# Editing an antibody Fv against a DUF2283 protein

The target is a DUF2283 domain-containing protein from a Chloroflexota bacterium: MKIQYDDEVDALYILLKDSQPVDARDIGEGVVADFDEQGDIVGLEVLYAAEKLGLESILTVTIDTMLVDQPS

The starting Fv, numbered sequentially along its heavy (H:) and light (L:) chains, with unprefixed residues belonging to the target, is: VH: EVQLQQSGPELVKPGASVKVSCKASGYTFTDYRMYWVKQSHGKSLEWIGYIGPRSGRISYNQKFKGKATLTVDKSSSTAFMHLNSLTSEDSAVYYCARFRRFFPFYLDYWGQGTSVTVSS VL: DIVLTQSPASLAVSLGQRATISCKASQSVSDEFGDLPNWYQQKPGQPPKLLIYAESYRASAIPARFSGSGSGTDFTLNIHPVQEEDAATYYCQQNRKYSLTFGGGTKLEIK

Modelled complex:
């Protein structure tokens, strides 16, 4: 997973899969989901990212395994 | 409606300077990079540079460093390109164009073009 | 820098036939999404207009006779069947890290 921030336009790009996007769907509120030819999600684009989330939030990544909600 | 309105044609002498303007309307000027593109008659398109709308940072095509200077006036939503020390090789149509900030990435709106003719 | 080499520089195609335009990139970019090339059409006296993005996807309102394809660093634009309004110059373009590269252009004439 790769995260890129473009401070020139305040856009956050989250690359979820190493595959080229071919389709983009506007989720609304400045969020765009990108899909590859197989229809798999490959990226998220968040416009106005620092405005929405704050700069420190987009510069900090925490990966936490949540065990509270373990189905099955 | 997004529009990029460029200044009119320029006829100039060798060694002179020219400043081309590009007034943006129909969108928030500081949300998008503004590019400048050169097209000599019968020749390909050449990227000159862009200016970052929020930071004001400029990236130039190395070929145009020292030839072109890009500026913006945020209060009037206008981009400018200054060309110095003009020669006949600078005679071209110059476009301003807006670059999309999300996929698909391309120049989505173009100015009408400004013809610059350097008469020798 | 990535160099885009278009061929041919010009071609003349009979009405209703196929025009095939080649664009070869000097390298590809593995670390940037959306690196697949775009194709633009430019008619005299007008700014360029987007035809194809991401190698093979038609822009809004672009007729199905325009198609793009590619493999690795080799990309093609096909126009079939060619119509009179297709007389124009065609450019491939890519934009790694916001640095734009245009191909040299291909002038299409209808004979």
């Amino acid at each position: 997973m790769k995260i890129q921030y473009d401070d020139e336009v305040d856009a956050l790009y989250i690359l979820l899969k190493d595959s080229q996007p071919v389709d983009a769907r506007d989720i609304g509120e400045g969020v765009v989901a990108d899909f590859d030819e197989q229809g798999d999600i490959v990226g998220l684009e968040v416009l106005y990212a620092a405005e929405k989330l704050g700069l420190e939030s987009i510069l900090t990544v925490t990966i936490d395994t949540m065990l509270v909600d373990q189905p099955s | 409606e997004v529009q990029l309105q460029q200044s009119g044609p320029e006829l100039v002498k060798p060694g002179a300077s020219v400043k081309v303007s590009c007034k943006a309307s129909g969108y928030t000027f500081t949300d998008y990079r503004m590019y400048w593109v050169k097209q000599s008659h019968g020749k390909s398109l050449e990227w000159i540079g862009y200016i970052g709308p929020r930071s004001g940072r400029i990236s130039y095509n190395q070929k145009f460093k020292g030839k072109a200077t890009l500026t913006v006036d945020k209060s009037s939503s206008t981009a400018f390109m200054h060309l110095n020390s003009l020669t006949s090789e600078d005679s071209a149509v110059y476009y301003c164009a807006r670059f999309r900030r999300f996929f698909p990435f391309y120049l989505d709106y173009w100015g009408q073009g400004t013809s610059v003719t350097v008469s020798s | 820098d990535i160099v885009l080499t278009q061929s041919p520089a010009s071609l003349a195609v009979s009405l209703g036939q196929r025009a095939t335009i080649s664009c070869k990139a000097s390298q590809s970019v593995s670390d940037e999404f959306g690196d697949l090339p775009n194709w633009y059409q430019q008619k005299p006296g007008q700014p360029p207009k987007l035809l194809i993005y991401a190698e093979s996807y038609r822009a809004s309102a672009i007729p199905a006779r325009f198609s793009g394809s590619g493999s690795g660093t080799d990309f093609t634009l096909n126009i079939h069947p060619v119509q009179e309004e297709d007389a124009a110059t065609y450019y491939c373009q890519q934009n790694r890290k916001y640095s734009l590269t245009f191909g040299g252009g291909t002038k299409l004439e209808i004979k």

Every structure and binding outcome here comes from computation, not from experiment.

## L:D35Y and L:Y98A

L:Asp35 makes a backbone hydrogen bond with Gln20, and L:Tyr98 hydrogen-bonds to Asp6. What happens when they become tyrosine and alanine?

The variant ranks far lower than the parent sequence, which stays in place until a variant outranks it. No reliable pose emerges, but alanine lacks a hydroxyl for Asp6, which may contribute.

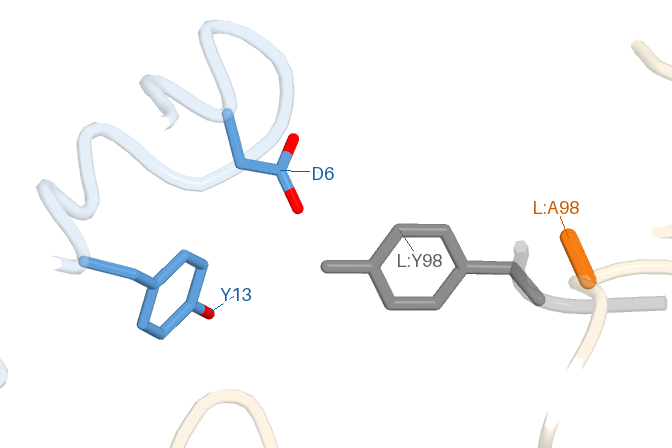
L:Y98A overlaid on the parent pose, with the old side chain gray, the new one orange, and target Asp6 and Tyr13 blue. Throughout, dashed lines are the polar contacts of just the one model drawn; some don't hold up in repeat predictions, and the text doesn't count them.

## H:G52K and H:R101Y

H:Gly52 grazes Glu8, while H:Arg101 lies against Val9, Leu47 and Tyr48, hydrogen-bonds to Tyr48 and makes a backbone hydrogen bond with Tyr13. How do lysine and tyrosine compare?

Predicted binding is greatly reduced, and the binder's placement is uncertain. A rigid ring may fit poorly where arginine bends, or lysine may be hard to accommodate.

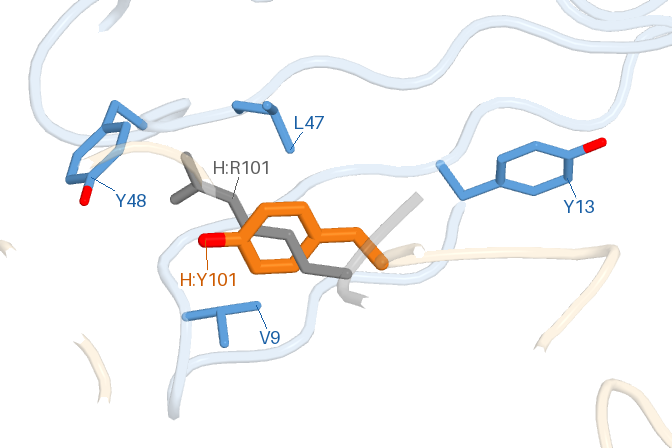
H:R101Y with target Val9, Tyr13, Leu47 and Tyr48.

## L:F33H and L:Y57K

L:Phe33 nestles among Tyr13, Leu15, Pro21 and Glu45, and L:Tyr57 rests on Val22. What do histidine and lysine do here?

They make a much poorer predicted binder, with no dependable pose. Both edits bring more polar groups to largely nonpolar contacts, a plausible cost.

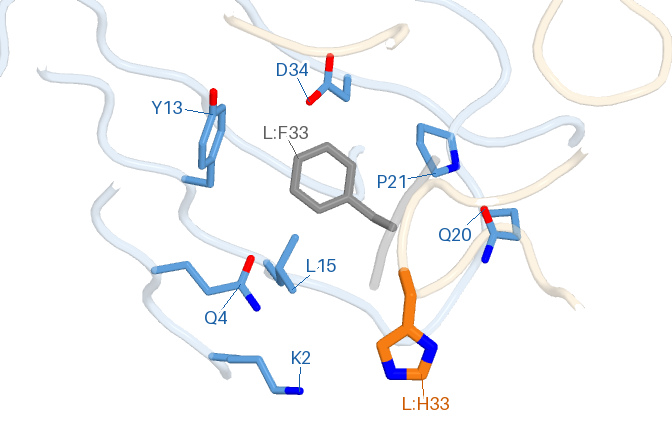
L:F33H overlaid on the parent pose, near target Tyr13, Leu15 and Pro21.

## H:P53N and H:F102N

H:Pro53 sits against Glu8, and H:Phe102 covers Val32 and Leu47. How does asparagine fare at both positions?

The pair is predicted to weaken binding sharply. The new contacts are unresolved, but a small amide probably covers hydrophobic residues poorly, and removing proline may loosen CDR-H2.

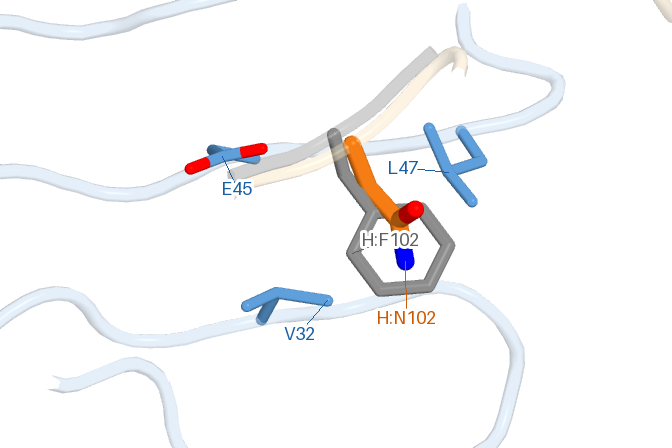
H:F102N overlaid on the parent pose, near target Val32, Glu45 and Leu47.

## H:T30E and L:G34A

H:Thr30 brushes Glu8, and L:Gly34 makes a backbone hydrogen bond with Gln20. What follows from introducing glutamate and alanine?

This variant ranks lower and has no trustworthy pose. Repulsion between the new glutamate and Glu8 is one possible cause.

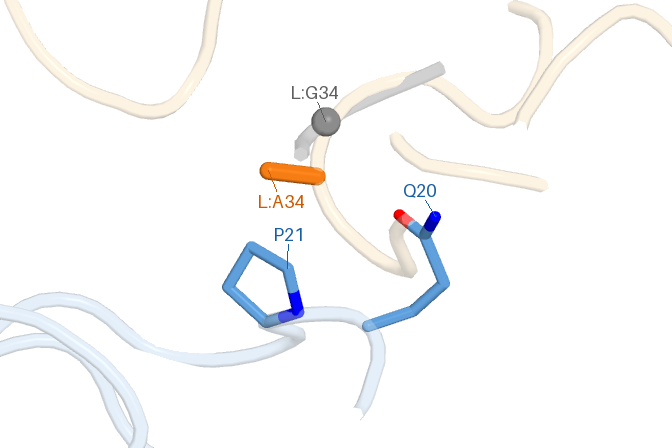
L:G34A overlaid on the parent pose, near target Gln20 and Pro21.

## H:R101G and L:Y57K

H:Arg101 contacts Val9, Tyr13, Leu47 and Tyr48, while L:Tyr57 meets Val22. What if they become glycine and lysine?

The variant is predicted to bind far more weakly, and its geometry is unclear. Glycine removes a long packing side chain and may make CDR-H3 floppier, although the lysine could also matter.

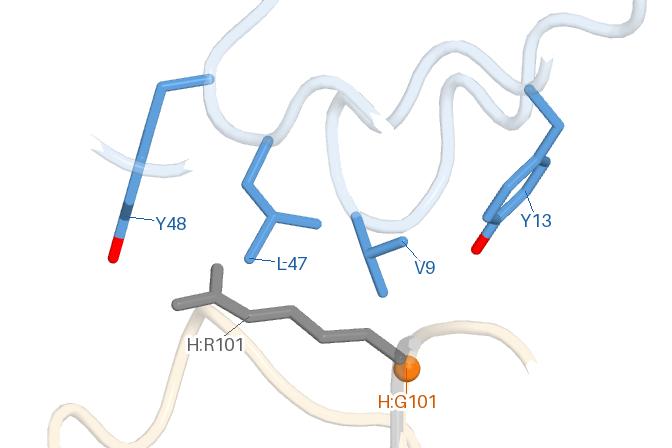
H:R101G overlaid on the parent pose, near target Val9, Tyr13, Leu47 and Tyr48.

## H:R33I and L:Y98F

H:Arg33 lies against Glu8 and forms a salt bridge with Asp6, to which L:Tyr98 also hydrogen-bonds. How do isoleucine and phenylalanine suit this spot?

Predicted binding is much reduced, with no convincing pose. Neither new side chain can donate a hydrogen bond, so Asp6 probably loses its polar partners.

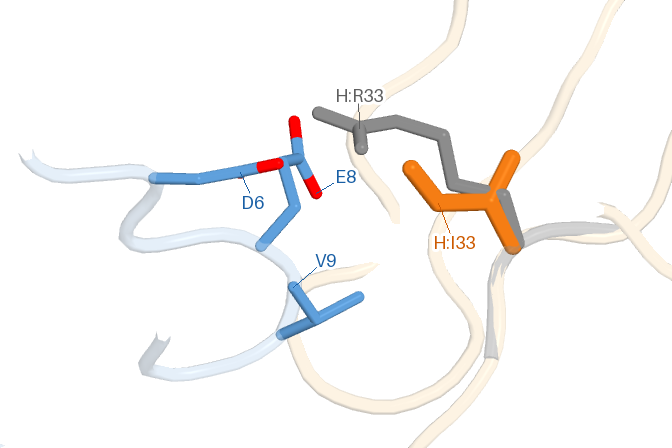
H:R33I overlaid on the parent pose, near target Asp6, Glu8 and Val9.

## H:F105L and L:Y57I

H:Phe105 leans on Tyr13, and L:Tyr57 on Val22. What comes of trading these rings for leucine and isoleucine?

The result is a poorer predicted binder that cannot be placed reliably. Both replacements are hydrophobic, suggesting that ring size or shape matters at one or both sites.

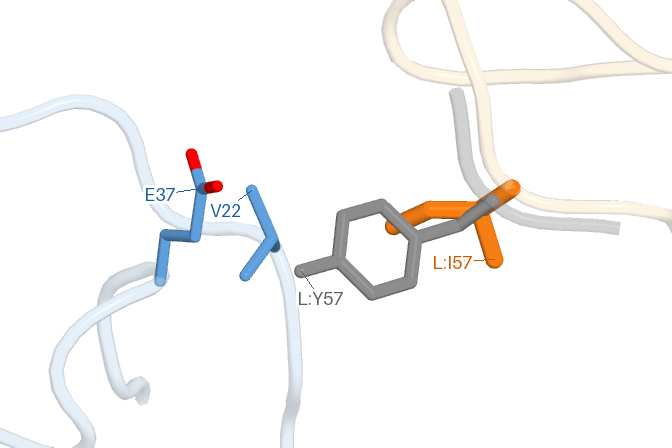
L:Y57I with target Val22 and Glu37.

## H:T30V and L:G34F

H:Thr30 only skims Glu8, and L:Gly34 has its backbone bond with Gln20. Where do valine and phenylalanine leave the design?

Predicted binding is essentially unchanged, so the parent sequence stays. H:Val30 still skims Glu8, L:Phe34 meets Tyr13 instead of Gln20, and H:Phe103 loses Asp23. Gains and losses may cancel, and glycine seems dispensable here.

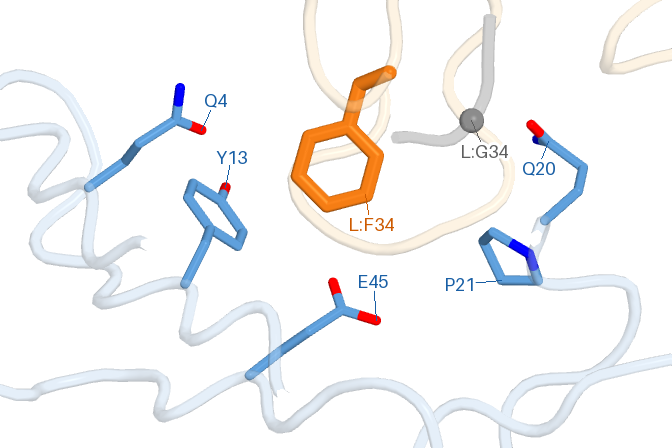
L:G34F with target Tyr13, Gln20 and Pro21.

## H:D31L and H:R54Y

H:Asp31 touches and hydrogen-bonds to Tyr48, while H:Arg54 lies along Glu8 and forms a salt bridge with Asp10. What is the effect of leucine and tyrosine?

The edits are predicted to weaken binding, leaving the pose in doubt. Losing the hydrogen-bonding carboxylate, the positive charge or both could explain this.

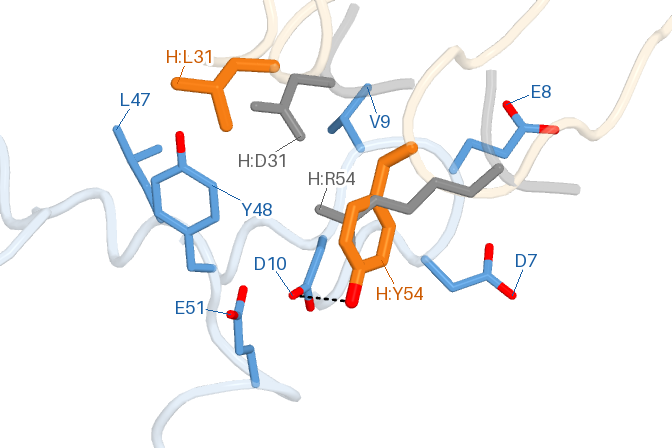
H:R54Y and H:D31L with target Glu8, Asp10 and Tyr48.

## H:P53H and L:Y57K

H:Pro53 adjoins Glu8, and L:Tyr57 covers Val22. How does a variant with histidine and lysine rank?

It ranks lower, without a well-defined pose. Lysine may suit the nonpolar Val22 poorly, but L:Y57K has had a partner edit each time, so its own effect is unknown.

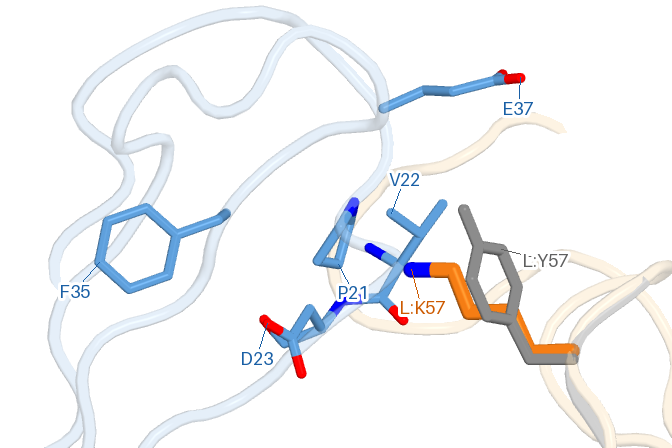
L:Y57K overlaid on the parent pose, near target Pro21, Val22 and Asp23.

## H:Y32F and H:G52I

H:Tyr32 scarcely reaches Val9, and H:Gly52 just brushes Glu8. What changes with phenylalanine and isoleucine?

The variant ranks about the same and is not kept. H:Phe32 has no stable contact, while H:Ile52 presses on Glu8. In a shifted pose, H:Arg33 and H:Tyr50 gain bonds to Glu8, but H:Ser55, H:Arg57 and H:Arg101 lose bonds to Glu8, Asp7 and Tyr13, respectively. The exchange appears roughly even.

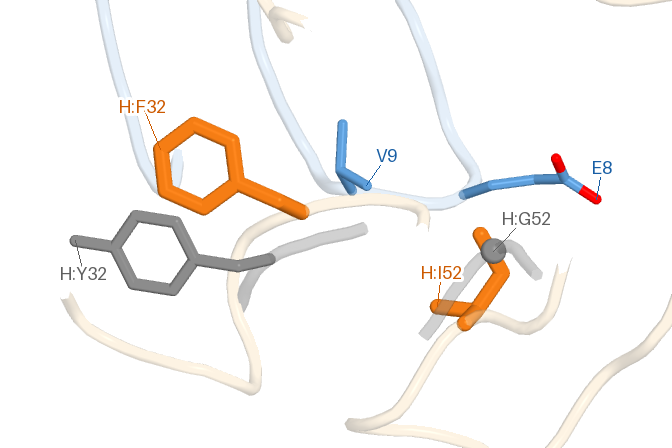
H:G52I and H:Y32F with target Glu8 and Val9.

## H:R57K and L:Y57W

H:Arg57 forms salt bridges with Asp7 and Glu8, and L:Tyr57 rests on Val22. What happens with lysine and tryptophan?

Predicted binding is improved, and this variant becomes the parent sequence. H:Lys57 keeps the Glu8 bridge, while L:Trp57 spreads over Ser19, Gln20 and Pro21. The pose shifts: H:Arg33 and H:Tyr50 gain bonds to Glu8, H:Phe102 reaches Ala11, and H:Ser55 and H:Arg101 lose hydrogen bonds. The broader ring may cover the target loop better while lysine preserves the charge, but neither edit is tested alone.

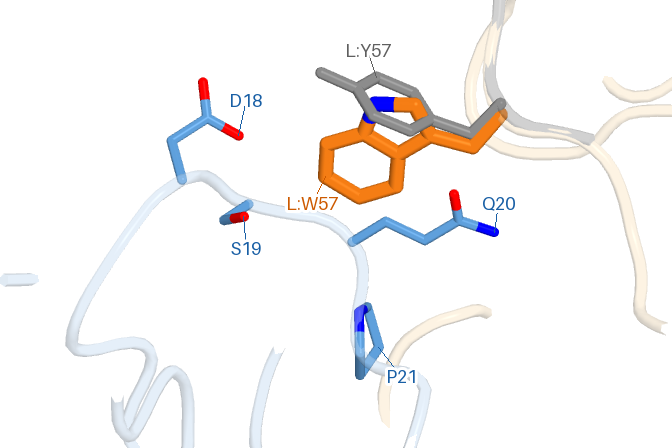
L:Y57W with target Asp18, Ser19, Gln20 and Pro21, the old binder overlaid on the new pose.

## H:G52A and H:F103W

In the new parent sequence, H:Gly52 has no lasting target contact and H:Phe103 lies on Tyr13. How do alanine and tryptophan fare?

The variant is predicted to bind more tightly, and both edits carry forward. H:Ala52 meets Glu8, and H:Trp103 spans Tyr13 and Leu15. H:Arg54 gains a salt bridge with Glu51 and H:Ser55 a bond to the Glu8 backbone, while L:Tyr53 loses its packing against Gln20. Either larger side chain may fill spare space.

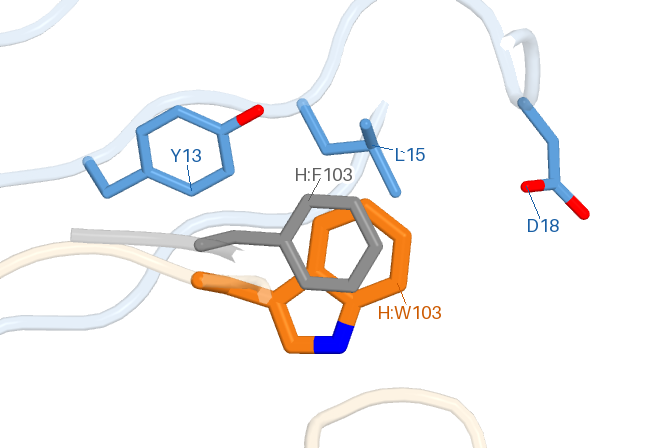
H:F103W with target Tyr13, Leu15 and Asp18.

## H:F102V and L:Y98W

H:Phe102 now contacts Ala11, Tyr13, Glu45, Val46 and Leu47, whereas L:Tyr98 only grazes Gln4 and Asp6. What do valine and tryptophan bring?

The variant ranks higher and is kept. H:Val102 sits against Tyr13 and Glu45, and L:Trp98 lightly touches Asp6 and Glu8. These sparser contacts do not explain the gain.

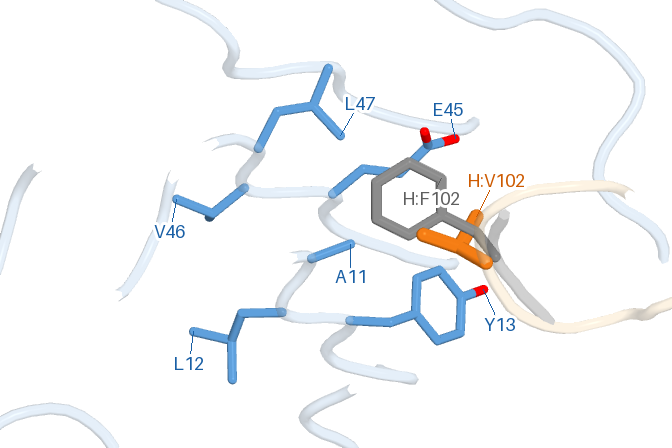
H:F102V with target Ala11, Tyr13, Glu45 and Leu47.

## The final design and what the target wants

The best design combines H:G52A, H:R57K, H:F102V, H:F103W, L:Y57W and L:Y98W: VH: EVQLQQSGPELVKPGASVKVSCKASGYTFTDYRMYWVKQSHGKSLEWIGYIAPRSGKISYNQKFKGKATLTVDKSSSTAFMHLNSLTSEDSAVYYCARFRRVWPFYLDYWGQGTSVTVSS VL: DIVLTQSPASLAVSLGQRATISCKASQSVSDEFGDLPNWYQQKPGQPPKLLIYAESWRASAIPARFSGSGSGTDFTLNIHPVQEEDAATYYCQQNRKWSLTFGGGTKLEIK

It ranks far higher than the start, and its interface is predicted with moderate confidence.

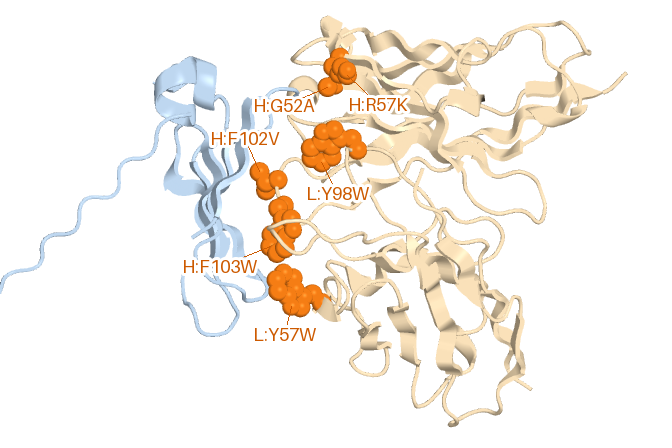
The final complex, with the target pale blue, the binder pale orange and side chains that differ from the start as orange spheres.

The predictions favor positive charges and hydrogen-bond donors facing the target's acidic residues. H:Arg33 pairs with Asp6 and Glu8, H:Arg54 with Asp10 and Glu51, and H:Arg100 and H:Arg101 with Glu45. H:Tyr50, H:Ala52, H:Ser55 and H:Lys57 surround Glu8, while H:Asp31 hydrogen-bonds to Tyr48.

They also favor broad aromatic rings: H:Trp103 and L:Phe33 over the strand residues Tyr13 and Leu15, H:Phe105 against Gln4, and L:Trp57 on the loop from Ser19 to Pro21. The compact, nonpolar H:Val102 appears sufficient at its site.

The predictions disfavor removing H:Arg33, H:Arg54 or H:Arg101, replacing H:Pro53, adding acid beside Glu8, or exchanging packing rings for polar side chains. Because every edit comes paired with another, each of these preferences remains an inference.